Side-chain choices for a nanobody against a MerR-type domain

The target was a bacterial HTH merR-type domain-containing protein: MSQEILYTVPQLSKELAITERTIRFYESKNLIKPKRVGSTRIFNYKDRARLLIILRAKKLGFSLKEIKTYLDLYEVEPSQKIQSKNALKAISHRLFQLEDQKKEINIIIKELKSLKKDIVKTLEHS

The starting binder was a nanobody of 118 residues: EVQLQASGGGLVQPGGSLRLSCAASGIIVSLYLMSWYRQAPGKQREVVATINFLGHTAYQDSVEGRFTISRDMAKNTVYLQMNSLKPEDTAVYFCNAMGDFFLLKEYWGQGTQVTVSS

The site was largely helical. In the starting model, the nanobody's CDR2 hydrogen-bonded to the target's backbone along K14 to A17 and lay against its L52, L55, R56, K58 and K59. CDR1 touched target L16, R56 and K59, while CDR3 reached R48, L52, R56 and A57.

All structures and outcomes here are computed predictions, untested by experiment. Residues are numbered sequentially along each chain, not by an antibody scheme. Each step mutated the baseline, meaning the best nanobody so far.

Step 1 made S35->E in CDR1, and predicted binding was far weaker than the baseline's. The serine had only grazed target E15, and the variant could not be placed reliably on the target. A longer, negative side chain beside another glutamate may have brought both crowding and repulsion.

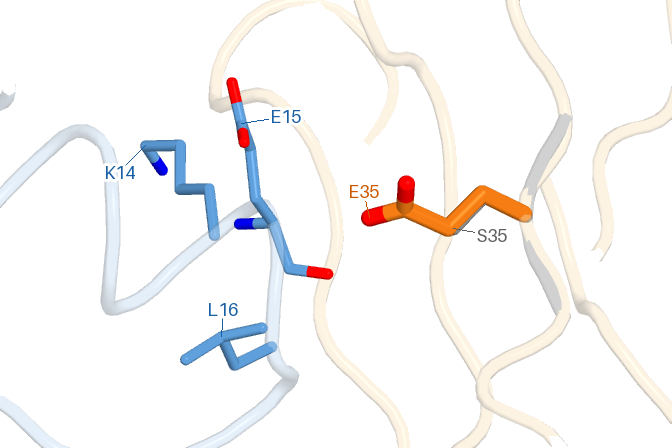
S35->E overlaid on the earlier pose near target K14, E15 and L16, with the old side chain gray, the new one orange and target residues blue. These views use one predicted model apiece and draw its polar contacts as dashes; the text goes by what most predictions agree on, which may be fewer bonds.

Step 2 tried L33->H, also in CDR1, and the predicted outlook for binding was strongly negative. The leucine had rested against target L16, whereas histidine left the binding position uncertain. A flat, polar ring was probably a poor match for this hydrophobic contact.

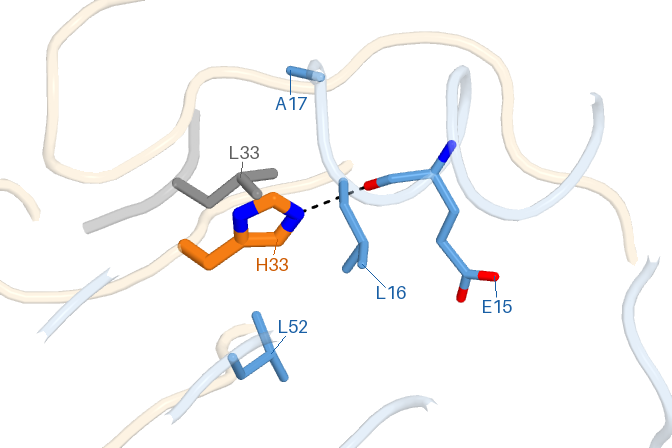
L33->H beside target E15, L16, A17 and L52.

In step 3, swapping in M98->I in CDR3 gave a stronger predicted binder. Methionine had touched target R48 and L52, and isoleucine kept only L52. Elsewhere, binder V47 gained contact with target E15, binder L104 met target I53, and binder R71 no longer sat near the similarly charged target K59. The shorter, branched side chain may have let the nanobody settle better. This variant became the baseline.

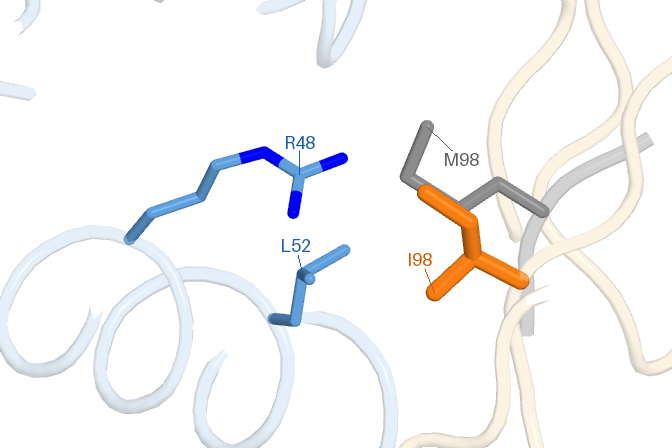
M98->I with target R48 and L52.

Carrying L103->R in CDR3, the binder of step 4 was essentially unchanged in predicted binding. Leucine had brushed target Q80, and arginine found no lasting partner, suggesting a peripheral position. Binder F101 lost target I91, and binder E106 lost a salt bridge to target R48, at no evident cost. The mutation was not kept.

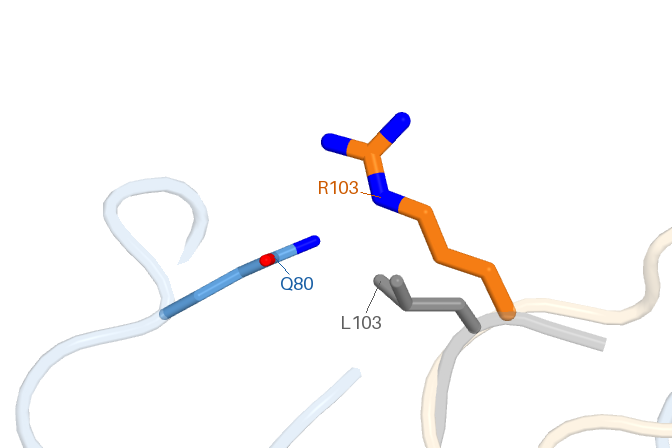
L103->R near target Q80.

Step 5 combined F53->W, D100->Y and F101->V, which together greatly loosened predicted binding. Binder F53 had lain against target L55, R56 and K59, while D100 had hardly reached R56. Binder F101 had covered a mostly hydrophobic target patch including A57, L60, F62, A87 and I91. No dependable complex emerged. Shrinking F101 or enlarging the other two could each have spoiled the fit.

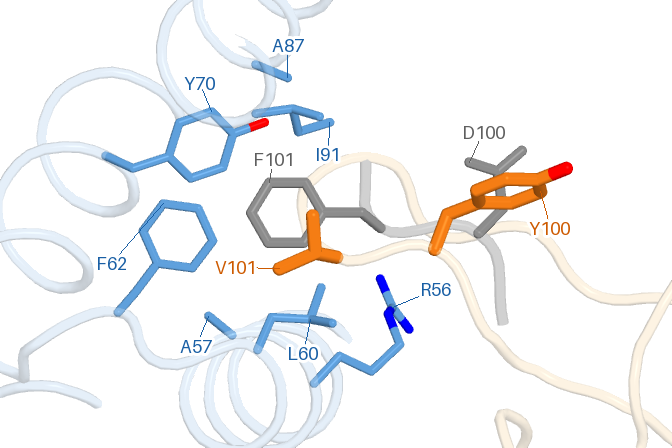
F101->V and D100->Y among target R56, A57, L60, F62, Y70, A87 and I91.

Step 6 introduced T50->V, Y59->N and D100->E, a predicted loss for binding. Binder T50 had hydrogen-bonded to the backbone of target K14 and E15. Valine, similar in shape but lacking the hydroxyl, lost those bonds and the contact with target L16. Binder N59 retained the backbone bond to K14, and E100 added one to target R56, while binder R71 again approached target K59. The missing hydroxyl was a plausible cause, though it was not isolated.

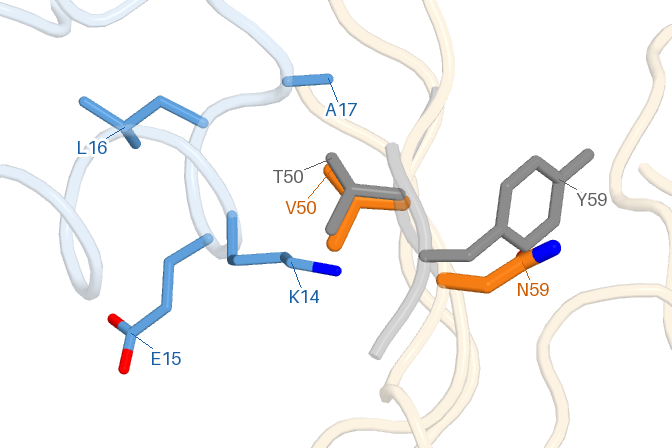
T50->V and Y59->N along target K14, E15, L16 and A17.

Step 7 assessed T50->E alone, and its computed binding fell far below the baseline's. Threonine had fitted closely against target E15, L16 and A17, but glutamate yielded no trustworthy arrangement. It probably needed more room, and its carboxylate could not donate a hydrogen bond to backbone carbonyls as a hydroxyl can.

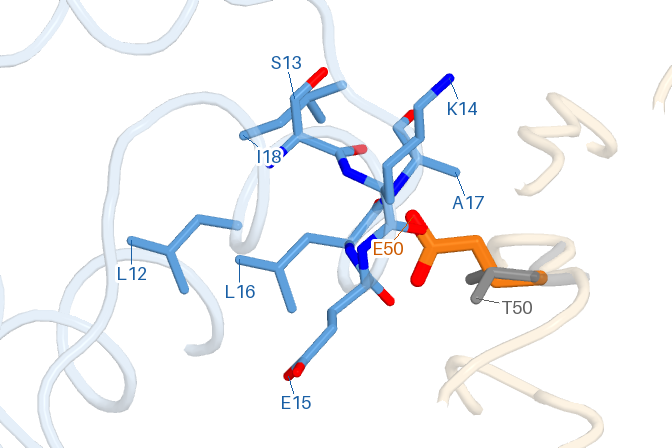
T50->E overlaid on the earlier pose beside target L12 through I18.

For F102->P in CDR3, step 8, the predicted outlook was positive. Phenylalanine had contacted target A87 and I91, whereas proline only skimmed target Y70. Neighboring binder F101 also lost target R56, A57 and L60. These contacts did not explain the gain, although removing a bulky ring may have eased the loop's fit. The proline joined the baseline.

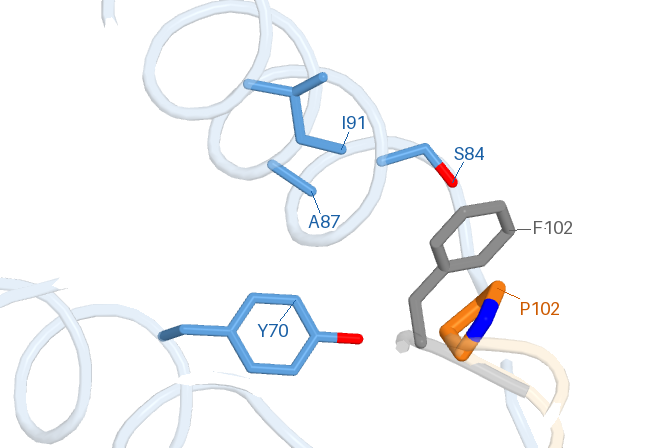
F102->P with target Y70, S84, A87 and I91.

Swapping in P102->V in step 9 left an about equally good predicted binder. Valine reached target Q83 and S84, binder D100 gained a backbone hydrogen bond to target R56, and binder F101 gained R56 and A87. Since valine did as well as proline, modest size may have mattered more here than rigidity. The baseline kept proline.

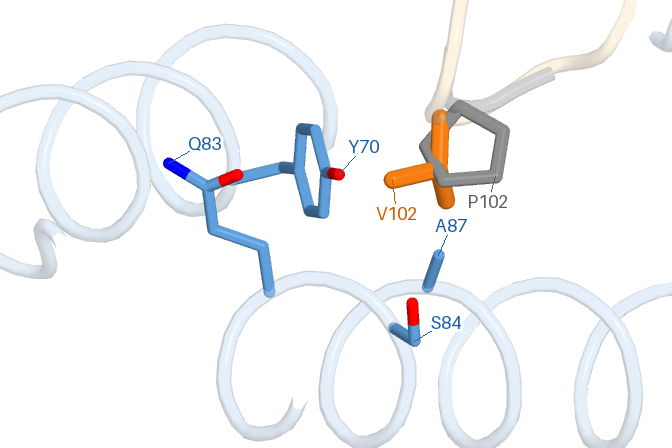
P102->V with target Y70, Q83, S84 and A87.

With L33->I, T50->E and L104->V, the binder of step 10 was severely impaired in predicted binding. Binder L33 had met target L16, T50 had bonded to the target's backbone, and L104 had touched target A49, L52 and I53. The variant had no well-defined position. Because T50->E alone had done the same, little could be learned about its companions.

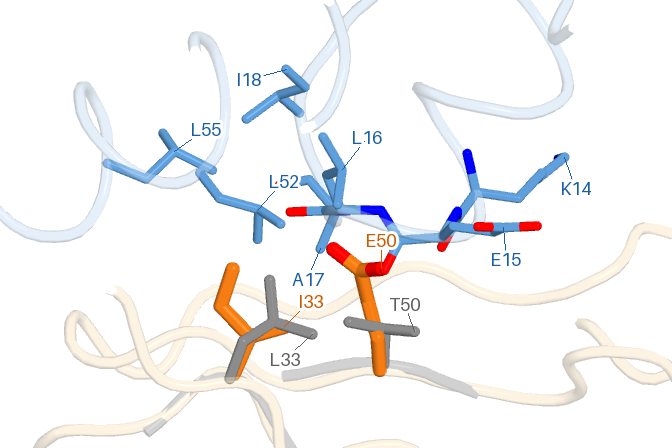
T50->E and L33->I overlaid on the earlier pose near target K14 through I18, L52 and L55.

In step 11, T50->H, N52->F and P102->W sharply loosened predicted binding. The binder's T50 and N52 had hydrogen-bonded along the backbone of target K14 to A17, while P102 had lightly touched target Y70. With rings at all three positions, the model found no convincing complex. Crowding against that backbone was a reasonable explanation, but the blame could not be apportioned.

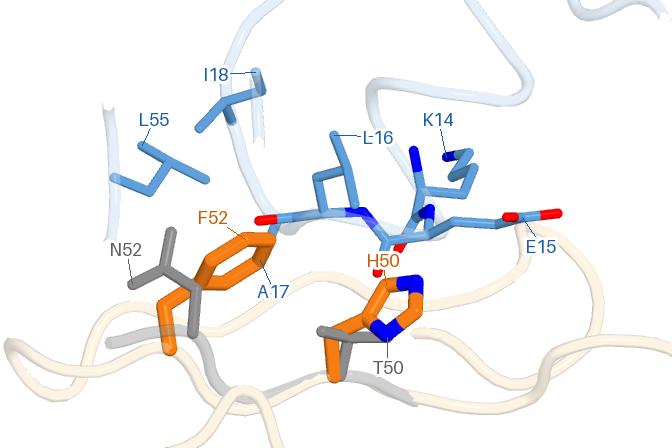
T50->H and N52->F overlaid on the earlier pose near target K14 through I18 and L55.

Step 12, N52->Q in CDR2, was a large predicted loss for binding. Glutamine still touched target A17 but lost asparagine's hydrogen bonds to the backbone of L16 and A17. Binder F53 and L54 also lost target L52 and K58, respectively, and new CDR3 contacts did not compensate. One extra methylene apparently put the same amide out of register.

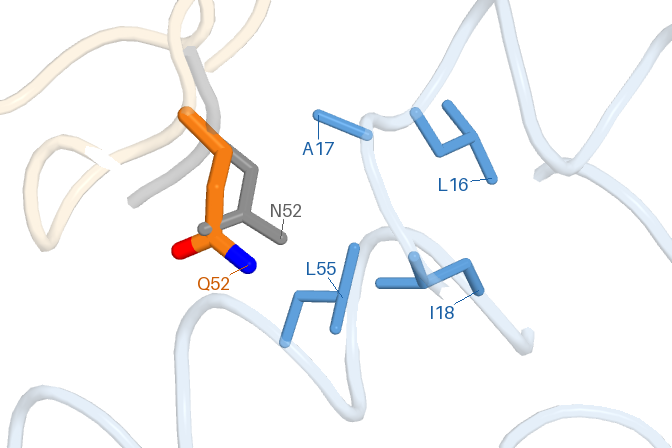
N52->Q beside target L16, A17, I18 and L55.

Step 13 assessed I28->T, D100->A and L104->V, and predicted binding was stronger than the baseline's. Binder position 28 made no consistent contact before or after. Aspartate 100 had lacked a stable partner, but alanine nestled against target L52, I53 and R56, with a backbone hydrogen bond to R56. Binder V104 kept target A49 and L52 while releasing I53, and binder F101 gained target R56, A57 and F62. Removing a charge beside hydrophobic residues may have let CDR3 sit closer, though no mutation could be credited alone. All three entered the baseline.

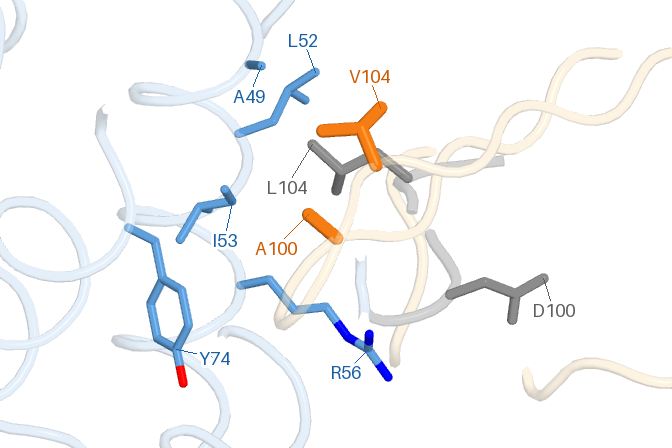
L104->V and D100->A with target A49, L52, I53, R56 and Y74.

The predicted outlook for L33->F, step 14, was strongly negative. Phenylalanine kept leucine's contact with target L16 and added L52 and L55. However, binder V47, F53 and L54 lost target E15, L52 and K58, respectively. The ring may have wedged the surfaces apart, a reminder that extra contacts at one residue can cost others.

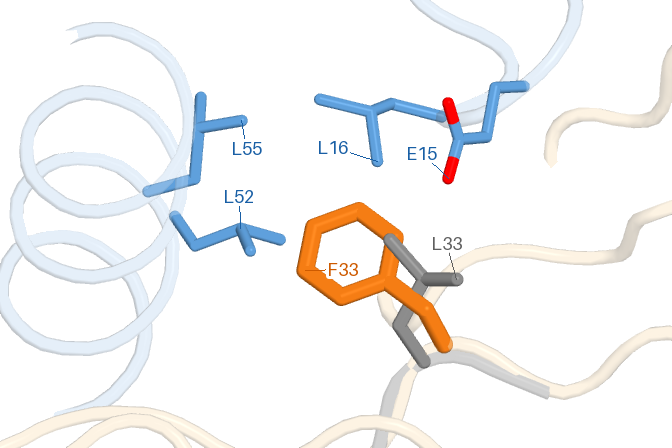
L33->F among target E15, L16, L52 and L55.

Step 15 swapped L103->R into the newer baseline, leaving a comparable predicted binder. Leucine had grazed target Q80 and Q83, and arginine now lay against Q80. The position again seemed tolerant, and leucine stayed.

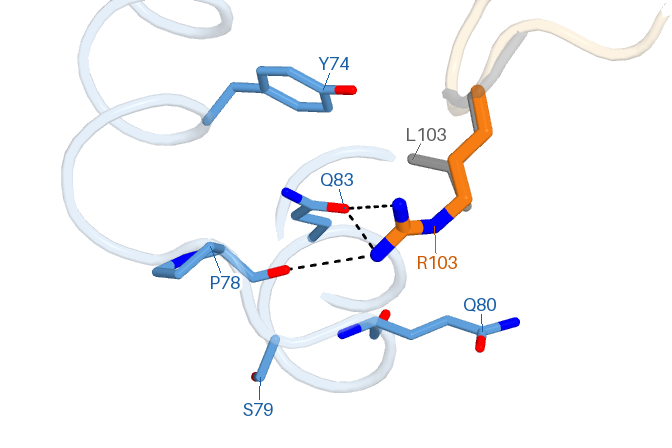
L103->R near target Y74, P78, S79, Q80 and Q83.

Carrying L33->E, the binder of step 16 was impaired in predicted binding. Glutamate still touched target L16. Binder E106 gained a salt bridge to target R48, while binder F101 lost target A57. A charge probably suited this hydrophobic spot poorly, though the penalty was smaller than with either ring, perhaps because a flexible chain fitted more easily.

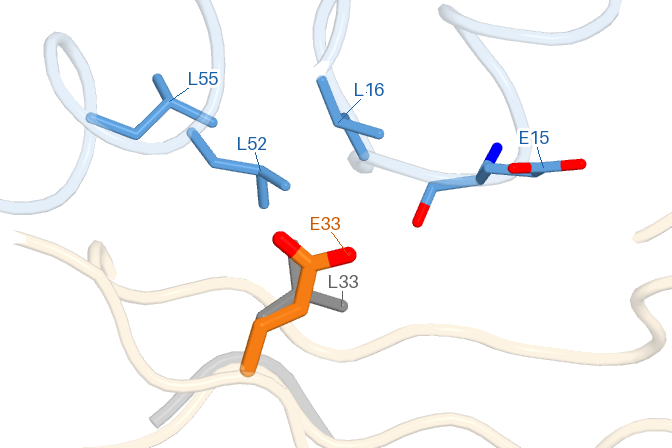
L33->E among target E15, L16, L52 and L55.

In step 17, H56->N in CDR2 preserved predicted binding. Both side chains made only glancing contact with target A17, so little appeared to be at stake. The baseline was retained.

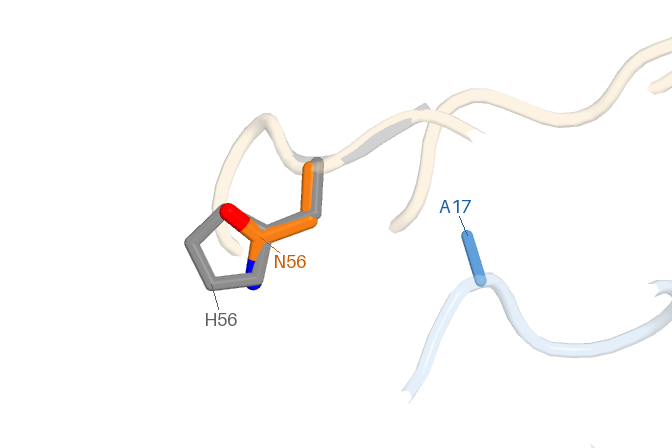
H56->N near target A17.

The best design was therefore that of step 13, carrying I28->T, M98->I, D100->A, F102->P and L104->V. Its interface was modelled with confidence, and its predicted binding was far better than the starting nanobody's.

Its sequence was: EVQLQASGGGLVQPGGSLRLSCAASGITVSLYLMSWYRQAPGKQREVVATINFLGHTAYQDSVEGRFTISRDMAKNTVYLQMNSLKPEDTAVYFCNAIGAFPLVKEYWGQGTQVTVSS

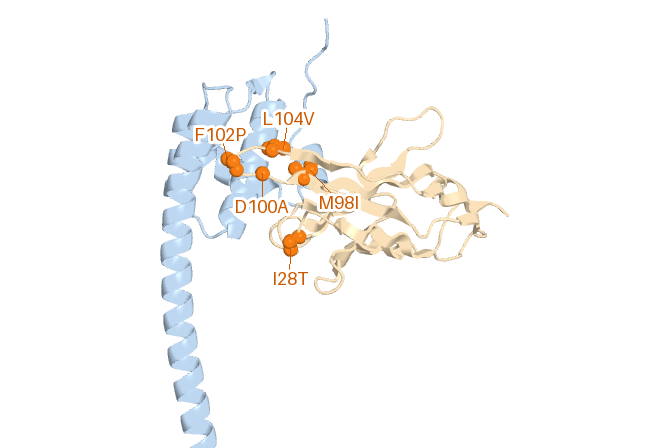
The final complex, with the target pale blue, the binder pale orange and side chains that differ from the start as orange spheres.

Against the target's K14 to A17 backbone, the predictions favored short hydrogen-bonding side chains, namely binder T50 and N52. Against target L16 they favored leucine at binder position 33. Binder F53 and L54 covered the target helix from L52 to K59, and binder D61 paired with target K14, although these roles were not tested singly.

In CDR3, the predictions favored compact nonpolar residues: I98, A100 and V104 around target L52, the latter two supported only as part of a combination, and proline or valine at 102. Binder F101, never changed alone, spread its ring over a target patch including I53, A57, L60, F62, Y70 and I91. Binder positions 56 and 103 tolerated the changes tried. The predictions argued against glutamate at binder positions 33, 35 and 50, rings at 33, and even a slightly longer amide at 52.